The target is a protein adenylyltransferase, or possibly one domain of it.

Target sequence: MKREQALKLLREHKQEFEEQYGITRLGIFGSVARDEAVDSSDVDVVVEMPPDMFARVSLKEELETIFRSKVDLVRYWRRMNHYLKRRIDREAYYV

Starting nanobody, numbered sequentially along the chain: QVQLQESGGGLVQAGGSLRLSCAASGRKSSGYIMAWFRQTPGKEREFVAAINVVEGKTLYADSVKGRLTISRGNAKNTVSLQMNVLKPDDTAVYYCAAIQDDGDSLTYYWGQGTQVTVSS

Predicted structure:
Amino acid sequence: MKREQALKLLREHKQEFEEQYGITRLGIFGSVARDEAVDSSDVDVVVEMPPDMFARVSLKEELETIFRSKVDLVRYWRRMNHYLKRRIDREAYYV
Amino acid sequence: QVQLQESGGGLVQAGGSLRLSCAASGRKSSGYIMAWFRQTPGKEREFVAAINVVEGKTLYADSVKGRLTISRGNAKNTVSLQMNVLKPDDTAVYYCAAIQDDGDSLTYYWGQGTQVTVSS
Repeated sequence: MKREQALKLLREHKQEFEEQYGITRLGIFGSVARDEAVDSSDVDVVVEMPPDMFARVSLKEELETIFRSKVDLVRYWRRMNHYLKRRIDREAYYV
Repeated sequence: QVQLQESGGGLVQAGGSLRLSCAASGRKSSGYIMAWFRQTPGKEREFVAAINVVEGKTLYADSVKGRLTISRGNAKNTVSLQMNVLKPDDTAVYYCAAIQDDGDSLTYYWGQGTQVTVSS
């Protein structure tokens, strides 16, 4: 999946996700964001949202339906893993 | 490490019922989610239902609402999937999953799966 394809799909659903899950930021990172993904690549998605584990599971499942791919969903927050935070800060494309 | 064992699969006629169980063992974490997924050959695993094992809150895929019910089982660290009014389209390998949250990421642990076959 290309970066711009993934961003387009996220843009199309962003308002719905904001209303349903309380998302305040939505983006991609990793190989899709770098345009290095192959067909079997997972889509790395980053969100800012409330710490609701059930909502995150539901959102992940919805995203996998939309992308027709496995999704690694990461919640961005102040005390998250330091190296992951740096990687997202460097690579992420937000919609 | 969490280990999961499914049971209760089998062959059932369309319109029938089946009850699946999943027992979790190994390292335990309070407040985790247990879930059922299913998979037909050549397709990705499909979400079916989830339950927060502490709070009891549930979530269902639209395709199974009203027919399948996830609940906490009688034994500690066990969940069940009650499957009613079964259709041939429900034929799949059903996987139990435990889902844990470290704050930023979700970690999934999977069972081995149990076959459910619904004949017409």

All structures and binding effects here are model predictions, and experiments might show something different.

## Mutant 1: L106M and Y108V

With L106M and Y108V in CDR3, the modelled interface deteriorates relative to the starting design, our first reference. Met106 touches the target's Arg56 and Val57 as leucine does, but the short Val108 meets Val57 instead of Lys60. The pose shifts: framework residues Phe37 and Phe47 leave the target's Glu61, and new contacts elsewhere do not compensate. Tyrosine's reach may help position the binder, although neither mutation is tested alone.

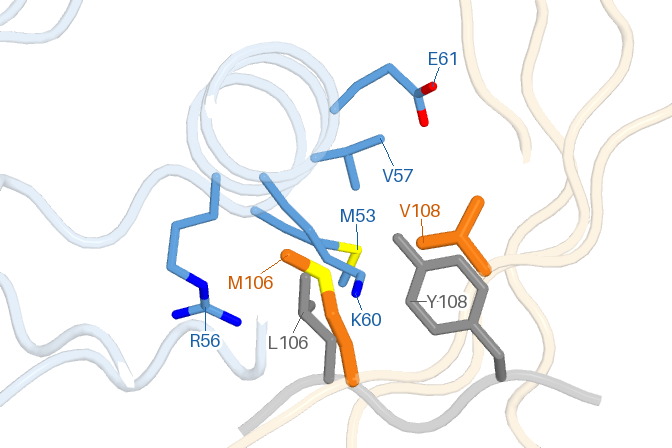
L106M and Y108V beside Arg56, Val57 and Lys60, with old side chains gray, new ones orange and target residues blue. In every panel, a dashed line is a polar contact in that particular model; the text follows the consensus of the predictions, so the two can differ.

## Mutant 2: D104G and S105R

Predicted affinity rises with the CDR3 mutations D104G and S105R. Gly104 gives up aspartate's contact with the target's Met80 but keeps the backbone hydrogen bonds to Arg56 and Arg75, which need no side chain. Ser105 only grazes the target, whereas the long, positive Arg105 forms a salt bridge with its Asp72. Either mutation could supply the gain, and both enter the reference.

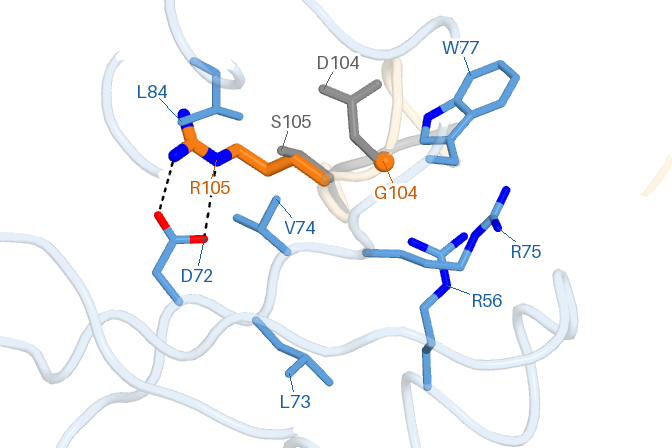
D104G and S105R with the target's Arg56, Asp72 and Arg75.

## Mutant 3: G104Y and L106W

G104Y and L106W, also in CDR3, are predicted to be severely damaging. In the reference, Gly104 makes its backbone bonds and Leu106 rests against the target's Arg56 and Val57. The mutant cannot be placed reliably on the target, so its contacts are unknown. Two large aromatic rings may be too much for this closely fitted loop.

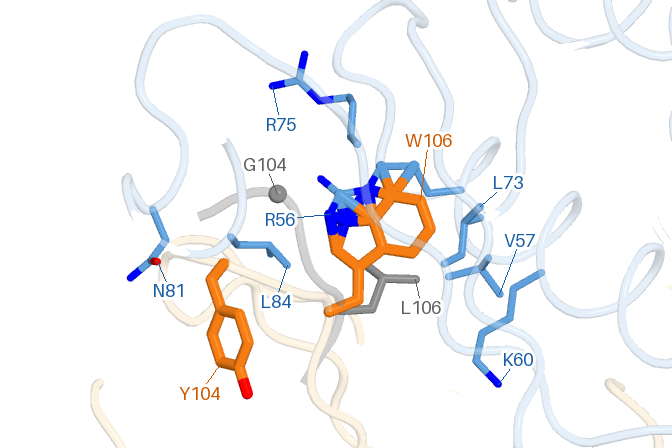
G104Y and L106W near the target's Arg56, Val57 and Arg75.

## Mutant 4: E55G

E55G in CDR2 leaves predicted binding essentially unchanged. Neither glutamate nor glycine makes a consistent contact with the target, which probably explains why the side chain is dispensable. The reference keeps Glu55.

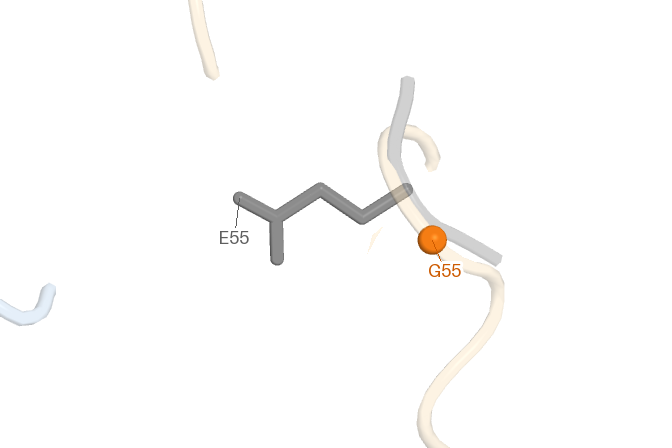
E55G, with no target residue close enough to draw.

## Mutant 5: N52D

The modelled interface improves with N52D in CDR2. Asn52 only brushes Phe54 on the target's helix, while Asp52 sits against it. The two side chains have nearly the same shape, and contact with a nonpolar ring does not explain why the charged one is preferred. N52D is carried forward.

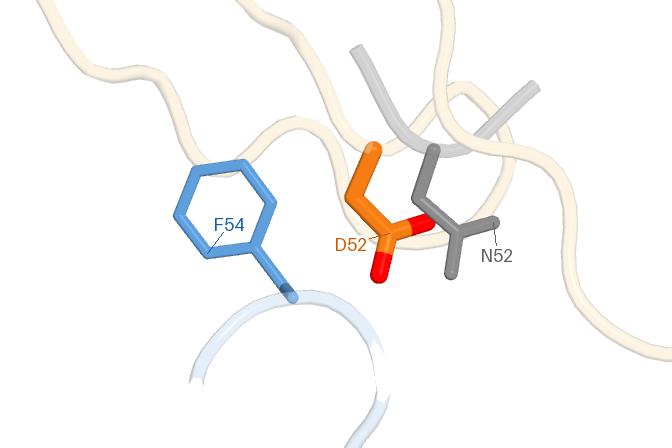
N52D beside the target's Phe54.

## Mutant 6: R105K

R105K in CDR3 is predicted to be tolerated, with no clear gain or loss. Lysine keeps the positive charge but only skims the target's Arg56, Asp72 and Leu73, and the salt bridge disappears. That bridge therefore seems inessential, and a long, positive side chain in the vicinity may be enough. Arg105 stays.

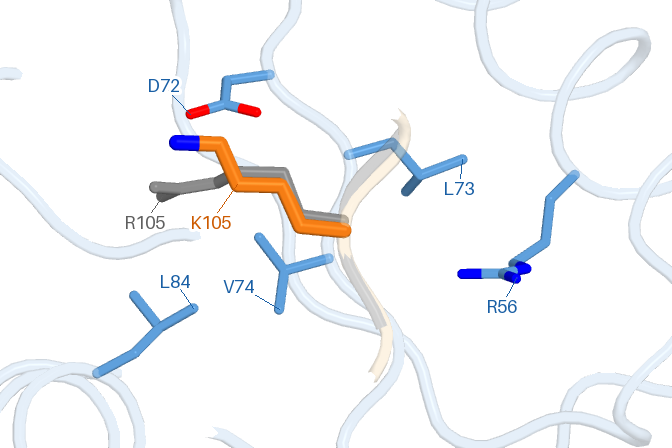
R105K near the target's Arg56, Asp72 and Leu73.

## Mutant 7: I33W and K57M

Predicted affinity falls steeply when I33W in CDR1 is combined with K57M in CDR2. Ile33 touches both Met53 and Phe54 of the target, but the bulkier tryptophan retains only Met53. Met57 loses lysine's contact with Phe54, and the binder's Asp52 also leaves that ring, while Asp101 leaves Met53. The loosened hold on this hydrophobic patch is a likely cause, though the blame cannot be divided between the mutations.

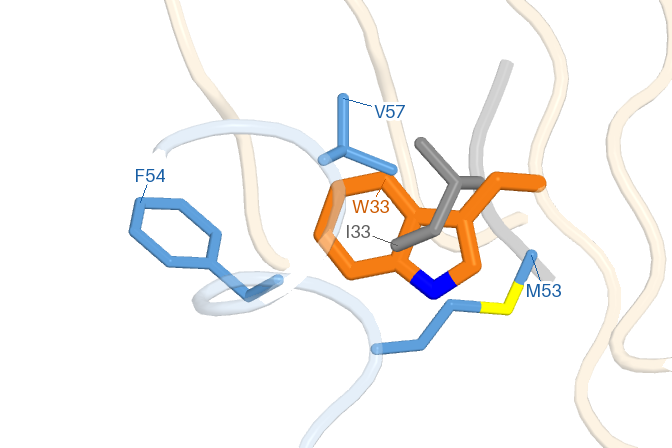
I33W with the target's Met53, Phe54 and Val57.

## Mutant 8: E55G and K57R

The CDR2 pair E55G and K57R gives stronger predicted binding. Position 55 still has no consistent partner. Arg57 lies against the target's Phe54, as lysine does, and its broad, positive guanidinium group adds a salt bridge to the target's Asp52 (distinct from the binder's Asp52). Elsewhere, the binder's Arg105 gains contact with Val74 and Ile99 loses contact with Met53. Since E55G alone is neutral in an earlier reference, K57R probably supplies the benefit. Both join the reference.

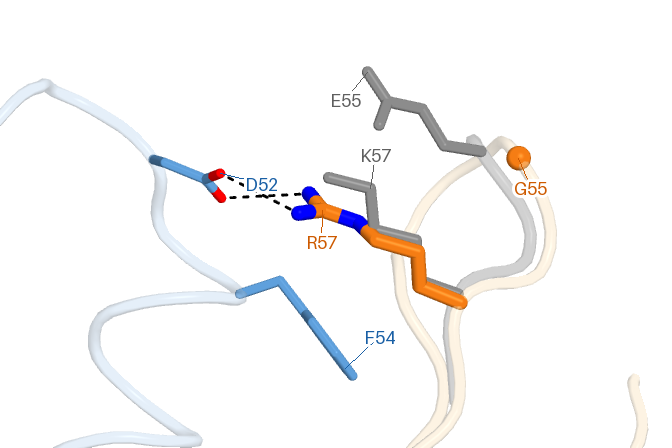
E55G and K57R with the target's Asp52 and Phe54.

## Mutant 9: D101M

D101M in CDR3 is far inferior to the reference by the score. Asp101 touches the target's Met53 and forms a salt bridge with Arg56. Methionine touches both residues but has no charge to pair with arginine. Further along the loop, Gly103 loses its backbone hydrogen bond to the target's Trp77 and Gly104 its bond to Arg75, and new contacts with Val57 and Glu61 do not offset the losses. The salt bridge appears to anchor the loop.

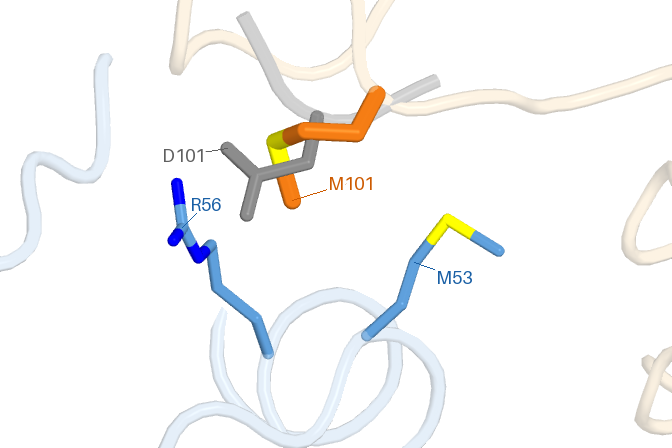
D101M beside the target's Met53 and Arg56.

## Mutant 10: G104L

With G104L in CDR3, the modelled interface deteriorates sharply. Leucine touches the target's Asn81, but the backbone hydrogen bonds to Arg56 and Arg75 are gone, as is the bond from Gly103 to Trp77. The original aspartate supports the position 104 bonds, so glycine is not obligatory. The likelier problem is hydrophobic bulk displacing the backbone, which would also fit the tyrosine in mutant 3.

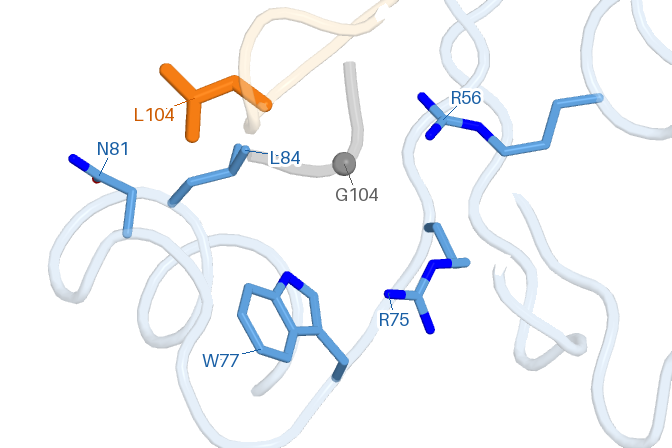
G104L among the target's Arg56, Arg75, Trp77 and Asn81.

## Mutant 11: I33T and D52S

Predicted binding is weaker with I33T in CDR1 and D52S in CDR2. Threonine is branched like isoleucine but smaller and more polar, and it makes only glancing contact with the target's Met53, Phe54 and Val57. Ser52 still meets Phe54. The visible loss is thus at position 33, although removing the charge at 52 may also contribute.

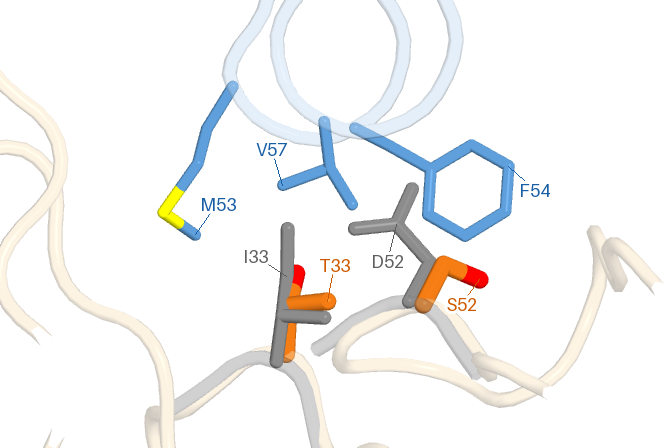
I33T and D52S with the target's Met53, Phe54 and Val57.

## Mutant 12: D52V and G103N

Together, D52V in CDR2 and G103N in CDR3 are predicted to be highly damaging. Yet Val52 still touches the target's Phe54, and Asn103 keeps the backbone hydrogen bond to Trp77. The contacts do not explain this result, and either mutation could be responsible.

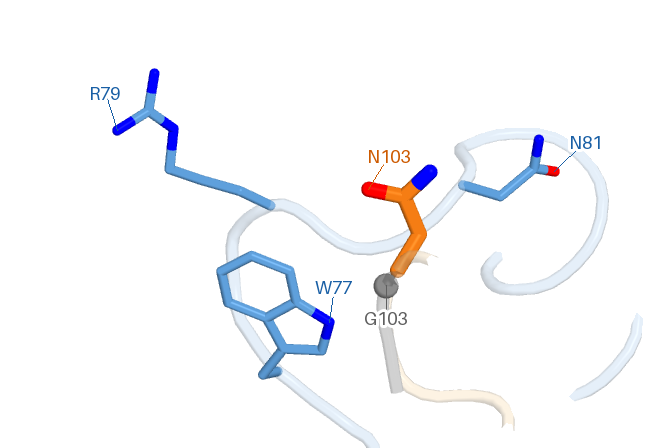
G103N near the target's Trp77, Arg79 and Asn81.

## Mutant 13: I99W

I99W in CDR3 makes predicted affinity fall a long way. Tryptophan contacts the target's Val57 just as isoleucine does, but its neighbors adjust: Leu106 meets Met53, Tyr108 hydrogen-bonds to Lys60, and Arg105 comes close to the target's Arg87. The large ring may be pushing the loop into a poorer arrangement, in which these two positive charges repel.

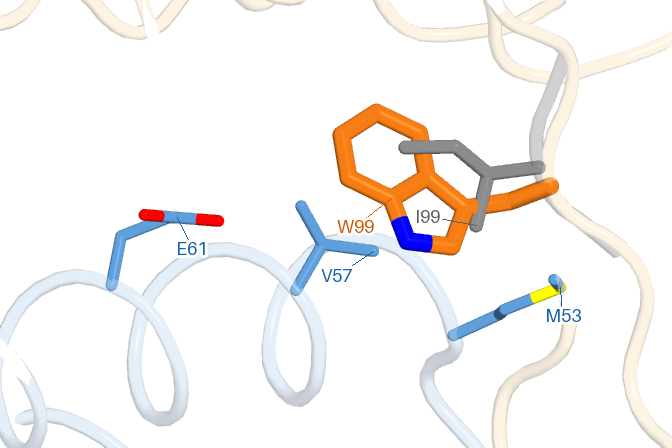
I99W with the target's Met53, Val57 and Glu61.

## Mutant 14: G103L

G103L in CDR3 is about level with the reference by the score. Leucine preserves the backbone hydrogen bond to the target's Trp77 and adds a side-chain contact with it, for no net gain. Position 103 apparently has room for a side chain. This casts some suspicion on D52V in mutant 12, though asparagine need not behave like leucine. Gly103 is retained.

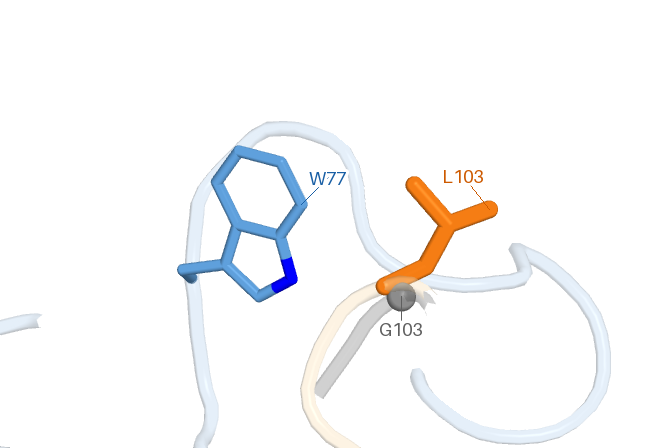
G103L beside the target's Trp77.

## Mutant 15: I33S

Predicted binding becomes much weaker with I33S in CDR1. The small, polar serine keeps contact with the target's Met53 but loses Phe54. CDR3 is disturbed too: Ile99 leaves Val57, and the backbone bond of Gly103 switches from Trp77 to Arg75. This single mutation isolates the importance of Ile33. Taken with the tryptophan and threonine mutants, it suggests that the site needs a nonpolar side chain of intermediate size.

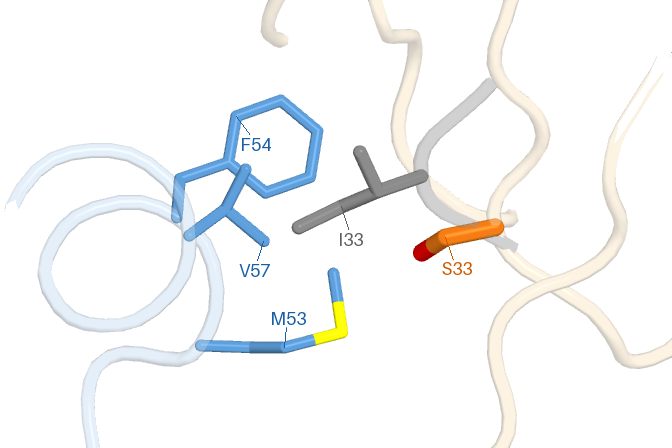
I33S with the target's Met53, Phe54 and Val57.

## Mutant 16: T58M

T58M in CDR2 has no appreciable effect on the modelled interface. Threonine and methionine both lie at the fringe of the target's Phe54, so the longer side chain seems to find nothing more to hold. Thr58 remains.

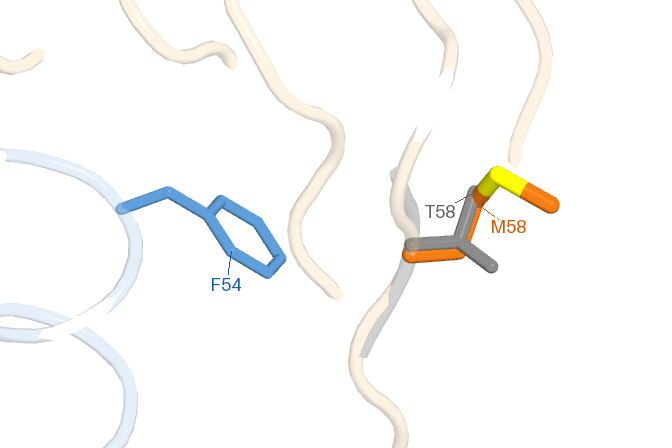
T58M near the target's Phe54.

## Mutant 17: R57Y

R57Y in CDR2 lowers predicted affinity. Tyrosine keeps the contact with the target's Phe54, and the binder's Ala50 gains one, but the salt bridge to the target's Asp52 is lost. Ring contact alone seems a poor substitute for contact plus a charge pair, in keeping with arginine's apparent advantage over lysine. The reference keeps Arg57.

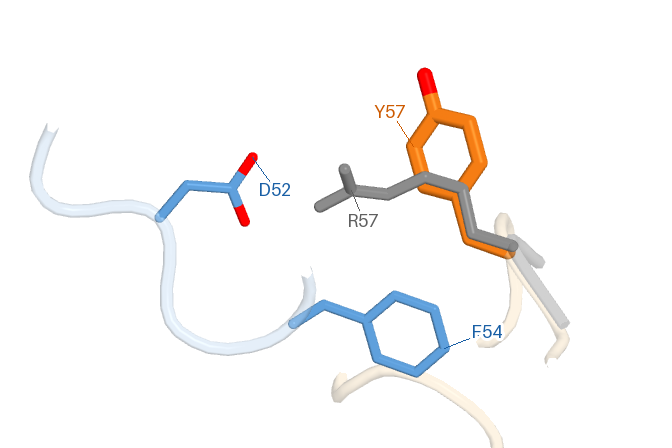
R57Y with the target's Asp52 and Phe54.

## What the target wants from a binder

The best design is mutant 8, which carries N52D, E55G, K57R, D104G and S105R. Its interface is modelled with confidence, and its predicted binding is far stronger than that of the starting design.

Final sequence: QVQLQESGGGLVQAGGSLRLSCAASGRKSSGYIMAWFRQTPGKEREFVAAIDVVGGRTLYADSVKGRLTISRGNAKNTVSLQMNVLKPDDTAVYYCAAIQDDGGRLTYYWGQGTQVTVSS

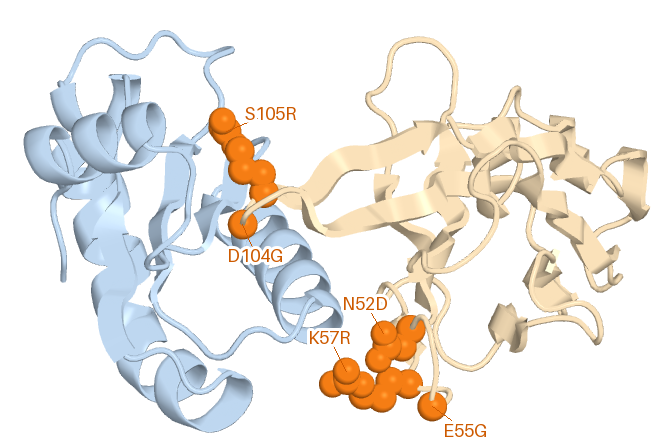
The final complex, with the target pale blue, the binder pale orange and side chains that differ from the start as orange spheres.

The predictions favor a close fit to the target's helical patch of Met53, Phe54 and Val57, using medium-sized aliphatic side chains at binder positions 33 and 99. Leu106 and Tyr108 are worth keeping, though the evidence comes only from double mutants. Aspartate is the preferred residue at binder position 52, for reasons the contacts leave unclear.

Around this patch, the predictions favor complementary charges: Asp101 for the target's Arg56 and Arg57 for the target's Asp52. At position 105, near the target's Asp72, arginine and lysine serve about equally well. A small residue at 104 lets the CDR3 backbone bond to the target's Arg56 and Arg75, while positions 55, 58 and 103 each accept at least one very different side chain.

The changes to avoid, by these predictions, are shrinking Ile33, crowding position 99 with a large ring, placing hydrophobic bulk at 104, and removing the charge at 57 or 101.